Q: A histidine, able both to pack and to hydrogen-bond, sits beside a hydrophobic patch on the strands of the target, a DUF4783 domain-containing protein.

The target sequence is: MRMIKIIASTFVLLNITFQVLAQEEVLKNIKAGFKSGNATVVSNHLSTRVEFALESDKKLLRKEKAALVLQDFFLVNKPKDFQLLHQGASKEGLKFYIGEYISVSGTHRVLIYLRKSLIEKIDISKE

The starting two-helix minibinder is: SLSPEQERPFDRELERRARYATRKLIRFRRLAAAAASGGGGLSPEELAEMKERLSREIDDLFNDRFSRKEAAKAANQ

Folding the sequences together gives this model.
Amino acid sequence: MRMIKIIASTFVLLNITFQVLAQEEVLKNIKAGFKSGNATVVSNHLSTRVEFALESDKKLLRKEKAALVLQDFFLVNKPKDFQLLHQGASKEGLKFYIGEYISVSGTHRVLIYLRKSLIEKIDISKE
Amino acid sequence: SLSPEQERPFDRELERRARYATRKLIRFRRLAAAAASGGGGLSPEELAEMKERLSREIDDLFNDRFSRKEAAKAANQ
């Protein structure tokens, strides 16, 4: 009885620690990718299907096409800086980030939604 | 006809909440910068408390518990 509780508690702690490390890596790569215009670093964390909204034009894209759209956005709007304004969560494990993308063509609001550490939505709109 | 994603009420509500949240976050950042450079009337503790309240408001905006009325009211401020 006591041995089983210790093994179960250790397993739970290991799983929680792993999830926290995975989320920190995703956030780090989102920030780095937007700040440097590196679509690959962000796209490694895309879900198989991504809702991509650019200037209110919303499309459901496969991961590969969403990566190309993001790459084109960075080429057209070369970054100067990216500032994370807020990170939060809603019930049922939705994680979201709100950031400000500062570029040669102006400033954009960036909203990123994650579920299980994979990006399911990217919403980019000029401010 | 239009795509289902373009017409879904949740997606439009999400966009409104995101615009509102971004505006408040940018406004707070400008307020904090002014306080730091001008030696203004807000202490670091007061700024931290304002940021904490703002963070909770934003998290509540993206909580599924918010009614459509409450979200529309917040988006119009």

What kind of evidence describes this pair?

A: Every structure and binding effect here is computed, and nothing is measured.

Q: What does p.Arg29Met do in the binder's first helix?

A: Arg29 hydrogen-bonds to target Gln83 and forms a salt bridge with target Glu100. The mutant is a poorer predicted binder, with no reliable placement. Methionine probably cannot replace those polar links.

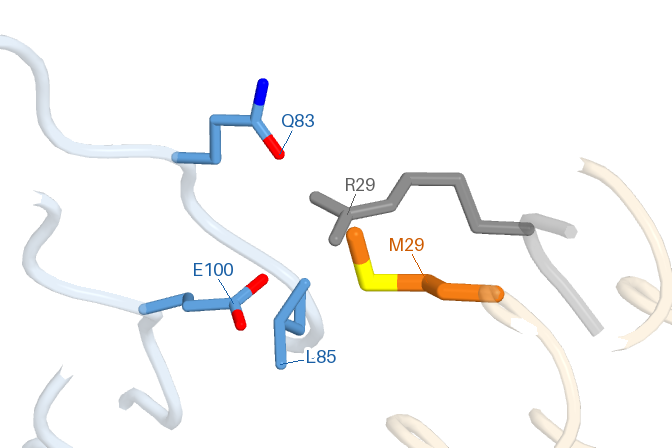
The p.Arg29Met site near target Gln83, Leu85 and Glu100, with the old side chain gray, the new orange and target residues blue. Each close-up shows one of several predicted models, with close polar atoms joined by dashes; only those that persist from model to model count as bonds in the text.

Q: And p.Gln6Leu/p.Ile58Val?

A: Gln6 has no lasting target contact, while Ile58, in the second helix, rests on target His86 and Phe96. Predicted binding is essentially unchanged. Valine keeps both contacts, suggesting that a smaller branched side chain suffices. The starting design stays.

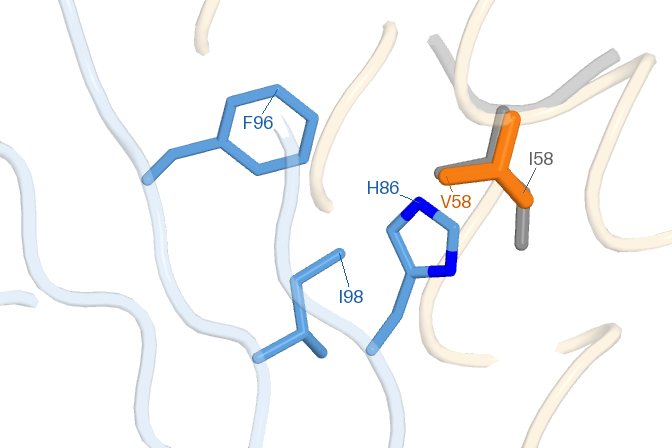
The p.Ile58Val replacement beside target His86, Phe96 and Ile98.

Q: How about p.Ala18His/p.Glu70Arg?

A: Ala18, in the first helix, touches target Leu111; Glu70, in the second, has no steady partner. The calculation strongly favors this mutant, making it the best design so far. His18 reaches target Arg109, Val110 and Leu111, and binder Glu15 gains a salt bridge to that arginine. Arg70 shows no steady contact here. Fuller packing may help, but neither replacement is tested alone.

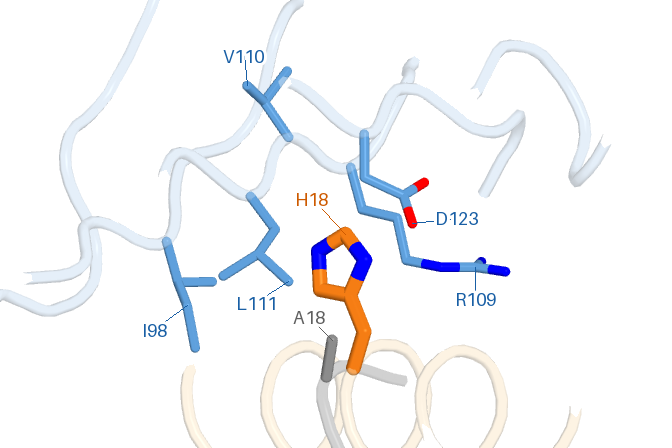
The p.Ala18His replacement among target Arg109, Val110 and Leu111.

Q: What happens with p.Arg56Gln?

A: Arg56, in the second helix, does not engage the target. This is a better predicted binder and is carried forward. Glutamine makes no steady contact either, so the contacts leave the gain unexplained.

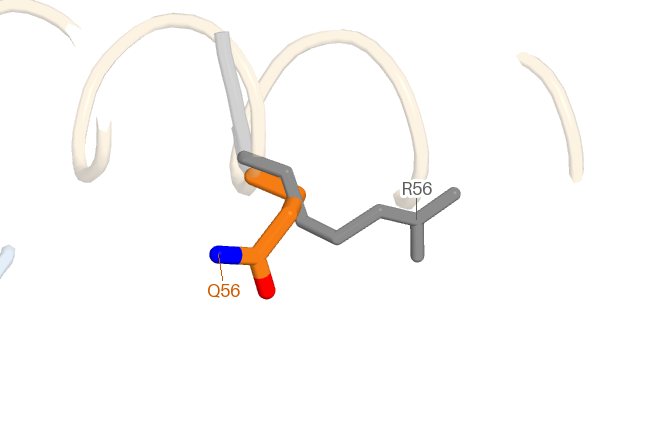
The p.Arg56Gln replacement, with no target residue nearby.

Q: What about p.Asp59Glu/p.Phe62Ile in that helix?

A: Asp59 hydrogen-bonds to target His86, and Phe62 covers target Phe96, Ile98 and Leu111. The pair is strongly disfavored by the calculation. Glu59 keeps the bond and touches target Gly88, but Ile62 reaches only Phe96. Lost hydrophobic coverage is a plausible cause, though either replacement could contribute.

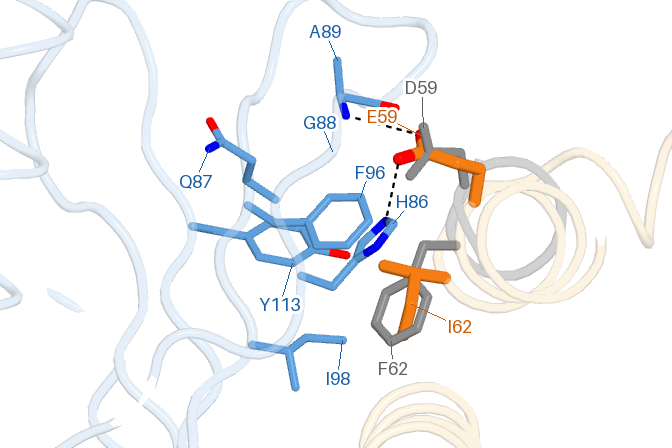
The p.Asp59Glu/p.Phe62Ile replacements near target His86, Gly88, Phe96 and Ile98.

Q: How does p.Ala21Arg/p.Arg70His fare?

A: Ala21, in the first helix, grazes target Ile98. In the model of the best design so far, Arg70 forms a salt bridge with target Glu92. The result is a far poorer predicted binder whose position is uncertain. A bulky charge beside the hydrophobic patch, a lost salt bridge, or both may be responsible.

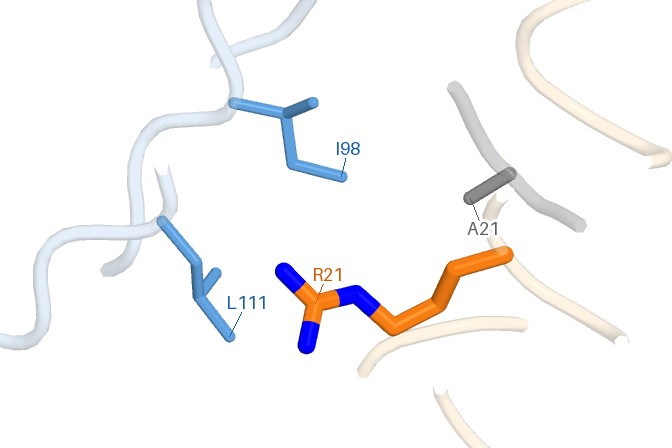
The p.Ala21Arg replacement laid onto the earlier pose, near target Ile98 and Leu111.

Q: And p.Ala35Gly?

A: Ala35, late in the first helix, has no regular target contact. The calculation heavily disfavors glycine there. It makes no contact itself, but binder Glu15 loses its bridge to target Arg109, and binder Asp11 approaches the like-charged target Glu51. Glycine may loosen the helix.

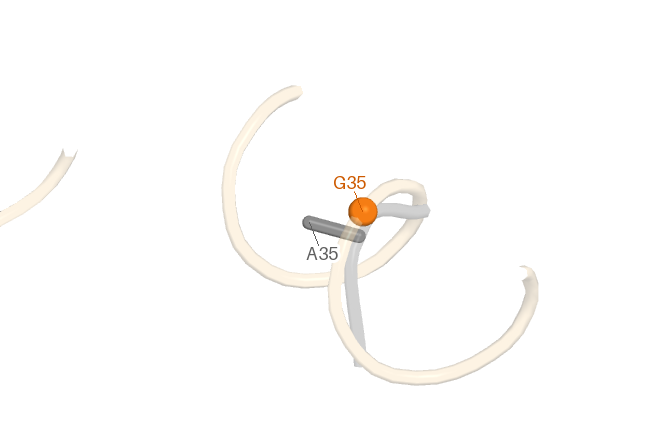
The p.Ala35Gly replacement, with no target residue in range.

Q: What does p.Leu14Val do?

A: Leu14, in the first helix, lies against target Leu111, Tyr113 and Lys121. Valine gives a much poorer predicted binder. It only brushes those residues, probably because it is shorter, and it also suits helices less well.

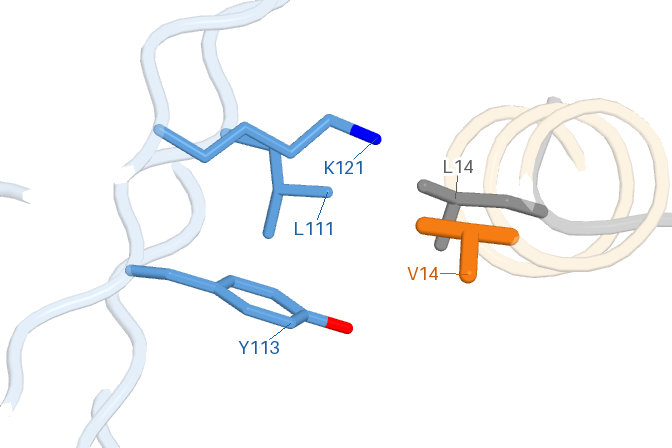
The p.Leu14Val replacement facing target Leu111, Tyr113 and Lys121.

Q: What about p.Asp59Val?

A: Asp59 supplies the hydrogen bond to target His86. This mutant is sharply disfavored by the calculation, which finds no dependable arrangement for the complex. Valine's side chain cannot hydrogen-bond, which likely matters here.

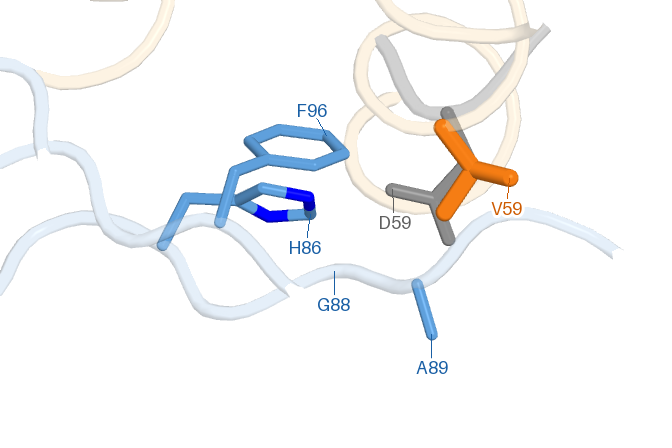
The p.Asp59Val replacement laid onto the earlier pose, near target His86, Gly88, Ala89 and Phe96.

Q: And p.His18Tyr/p.Asp59Asn?

A: His18 sits against target Arg109, Val110 and Leu111, while Asp59 bonds to target His86. Together the replacements make a far poorer predicted binder. Asn59 retains the bond, but Tyr18 trades Arg109 and Val110 for target Ile98, and binder Leu14 leaves Leu111. The larger ring may fit badly, or aspartate's charge may be missed.

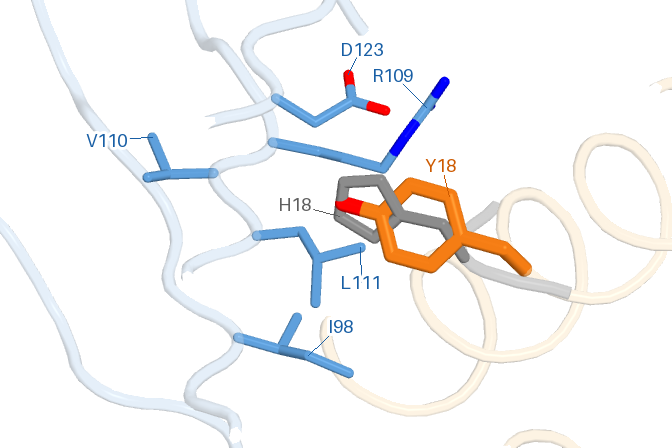
The p.His18Tyr replacement among target Ile98, Arg109, Val110 and Leu111.

Q: How does p.Arg19Lys/p.Asn63Gln compare?

A: Arg19, in the first helix, leans on target Arg109 despite their shared charge; Asn63, in the second, touches target Ser90. The calculation has no clear preference, so neither replacement is kept. Both contacts persist, and Gln63 hydrogen-bonds to the backbone of target Ala89. These similar side chains seem to do similar jobs.

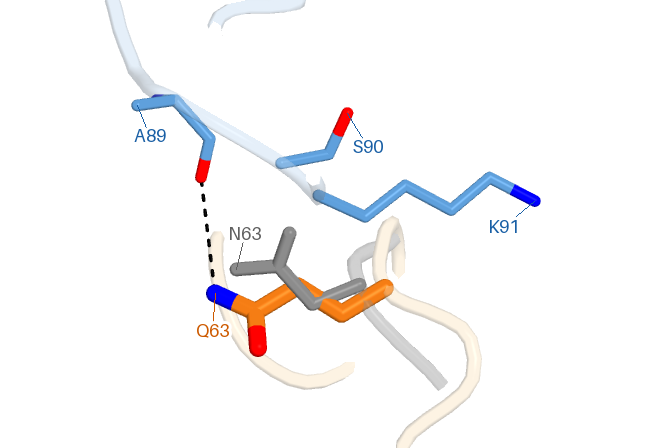
The p.Asn63Gln replacement beside target Ala89, Ser90 and Lys91.

Q: What comes of p.Glu7Gln/p.Ser55Leu?

A: Glu7, early in the first helix, forms a salt bridge with target Lys58 while lying near target Glu51. Ser55, in the second, skims target His86. The calculation strongly disfavors the mutant. Leu55 packs against His86, but Gln7 hardly reaches Lys58. The lost charge pair may outweigh the added packing, though the effects are not separated.

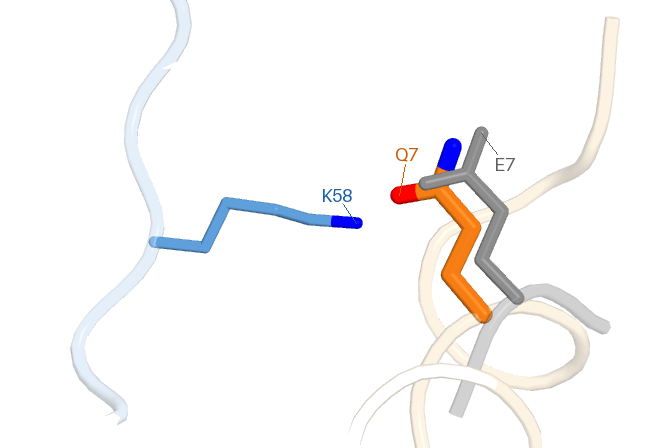
The p.Glu7Gln replacement beside target Lys58.

Q: And p.Phe62Tyr?

A: Phe62 occupies the patch formed by target Phe96, Ile98 and Leu111. With tyrosine, the design is a much poorer predicted binder and cannot be placed with confidence. The added hydroxyl is probably hard to accommodate among nonpolar side chains.

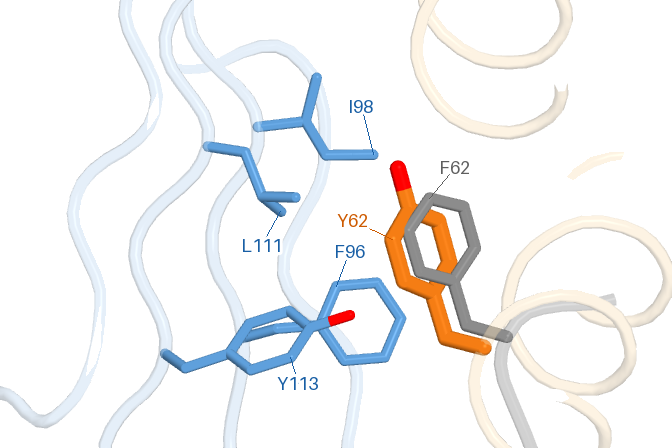
The p.Phe62Tyr replacement near target Phe96, Ile98, Leu111 and Tyr113.

Q: What about p.Arg17Ile/p.Glu52Arg?

A: These positions, one in each helix, lack steady target contacts. The mutant is favored by the calculation and becomes the best design so far. Neither new residue engages the target. Elsewhere, binder Gln6 makes a backbone hydrogen bond with target Leu60, and binder Arg8 meets target Lys58 and Leu60, while binder Leu14 leaves target Leu111 and Lys121. The benefit appears indirect.

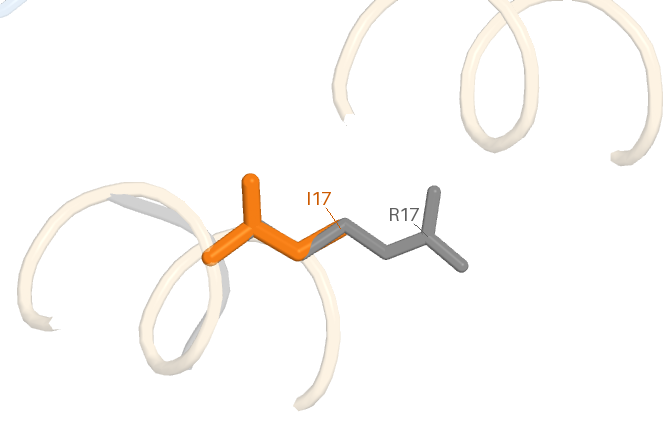
The p.Arg17Ile replacement, with no target residue close by.

Q: How does p.Leu14Tyr fare?

A: Leu14 now rests on target Tyr113. Tyrosine makes a poorer predicted binder. It only lightly touches target Tyr113 and Lys121, and binder Ile58 loses target His86. Taken with the valine result, this suggests that leucine's particular shape matters.

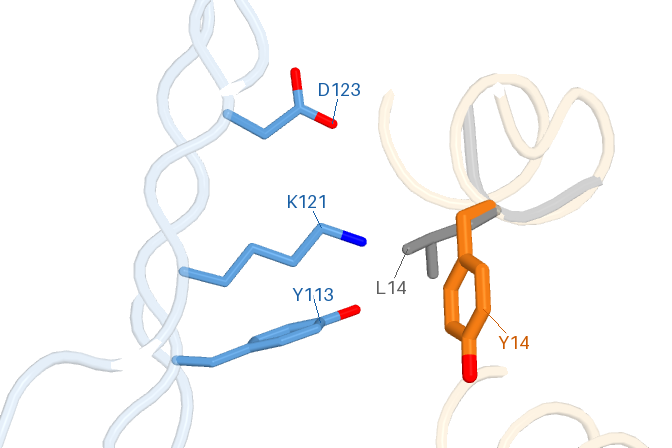
The p.Leu14Tyr replacement near target Tyr113, Lys121 and Asp123.

Q: And p.Glu5Val/p.Phe10His?

A: Early in the first helix, Glu5 contacts target Lys59 and Leu61, and Phe10 contacts target Ser56. Predicted binding stays about level, and the pair is not adopted. The new residues keep the same partners, so these contacts may tolerate varied chemistry.

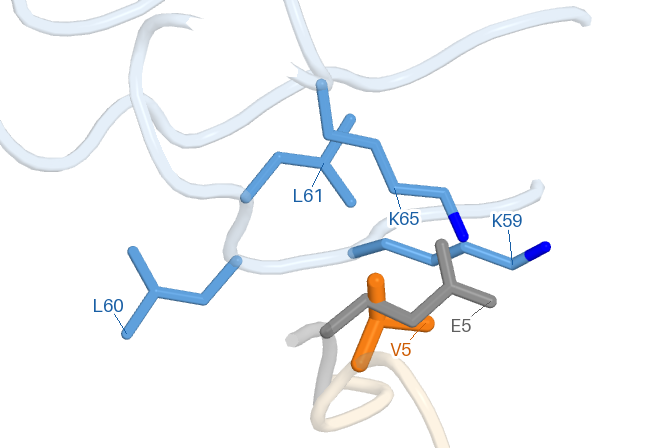
The p.Glu5Val replacement beside target Lys59, Leu60 and Leu61.

Q: What does p.Arg19Lys do alone?

A: Arg19 still lies against the positively charged target Arg109. The calculation is roughly indifferent, and arginine stays. Lysine keeps the packing and is also positive, which may explain the tie.

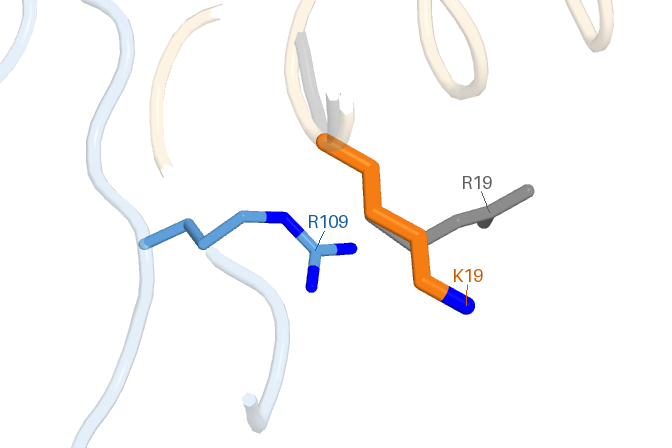
The p.Arg19Lys replacement beside target Arg109.

Q: What about p.His18Leu/p.Arg29Lys?

A: His18 contacts target Arg109, Val110 and Leu111; Arg29 links to target Gln83 and Glu100. This is a far poorer predicted binder. Leu18 exchanges Val110 for target Ile98, while Lys29 keeps the hydrogen bond but lacks the salt bridge. Either loss could account for it.

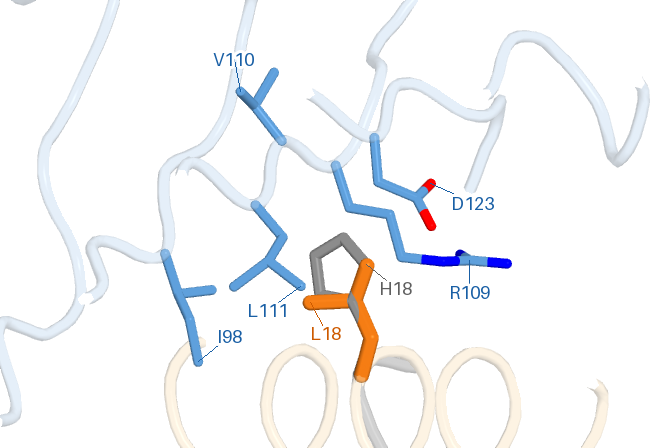
The p.His18Leu replacement among target Ile98, Arg109, Val110 and Leu111.

Q: And p.Gly39Glu/p.Ala72Val?

A: Neither Gly39, in the connecting loop, nor Ala72, in the second helix, has a steady target partner. The calculation favors the mutant, and it is kept. The new residues also lack partners, but binder Glu7 and Asp11 gain salt bridges to target Lys58, while binder Gln6 and Arg8 lose backbone bonds to the target. How the replacements cause this shift is unclear.

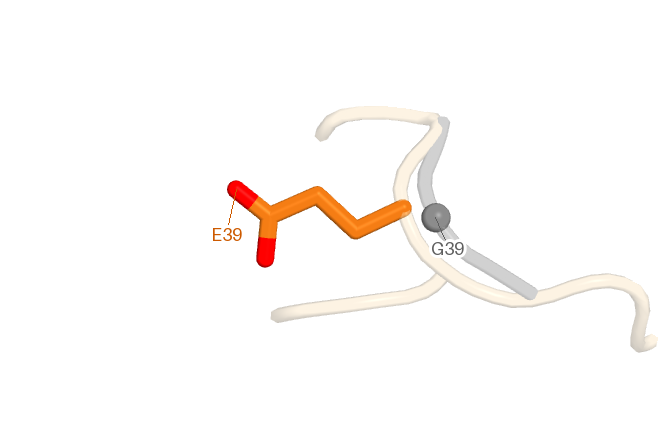
The p.Gly39Glu replacement, with no neighboring target residue.

Q: Which design is best overall?

A: It carries p.Arg17Ile/p.Ala18His/p.Gly39Glu/p.Glu52Arg/p.Arg56Gln/p.Glu70Arg/p.Ala72Val. It is a far better predicted binder than the starting design, with a confidently modelled interface.

Its sequence is: SLSPEQERPFDRELERIHRYATRKLIRFRRLAAAAASGEGGLSPEELAEMKRRLSQEIDDLFNDRFSRKRAVKAANQ

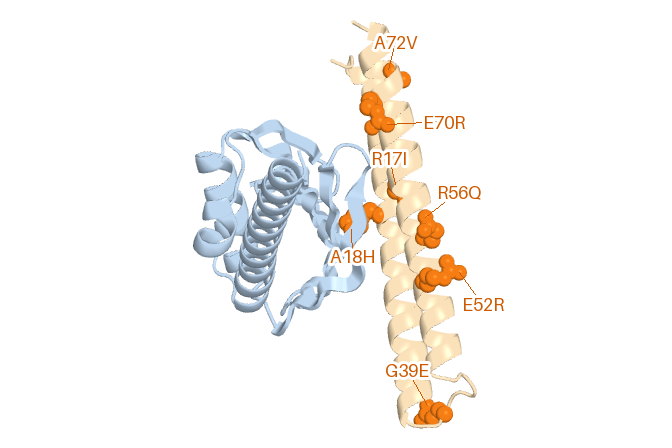
The final complex, with the target pale blue, the binder pale orange and side chains differing from the start as orange spheres.

Q: What does this target want from a binder?

A: The predictions favor a hydrophobic center, with binder Phe62 on target Phe96, Ile98 and Leu111, and binder Leu14, Leu25 and Phe66 packing around it. They favor histidine at binder position 18, which in the final model also hydrogen-bonds to the backbone of target Val110.

Around that center, they favor matched polar partners: binder Asp59 for target His86, binder Arg29 for target Gln83 and Glu100, binder Glu7 and Asp11 for target Lys58, and binder Arg70 for target Glu92. Positions away from the interface matter too, as binder Gln56 shows.

On the evidence of single replacements, the predictions favor avoiding tyrosine at binder position 62, valine or tyrosine at 14, methionine at 29, valine at 59, and glycine within the helix at 35.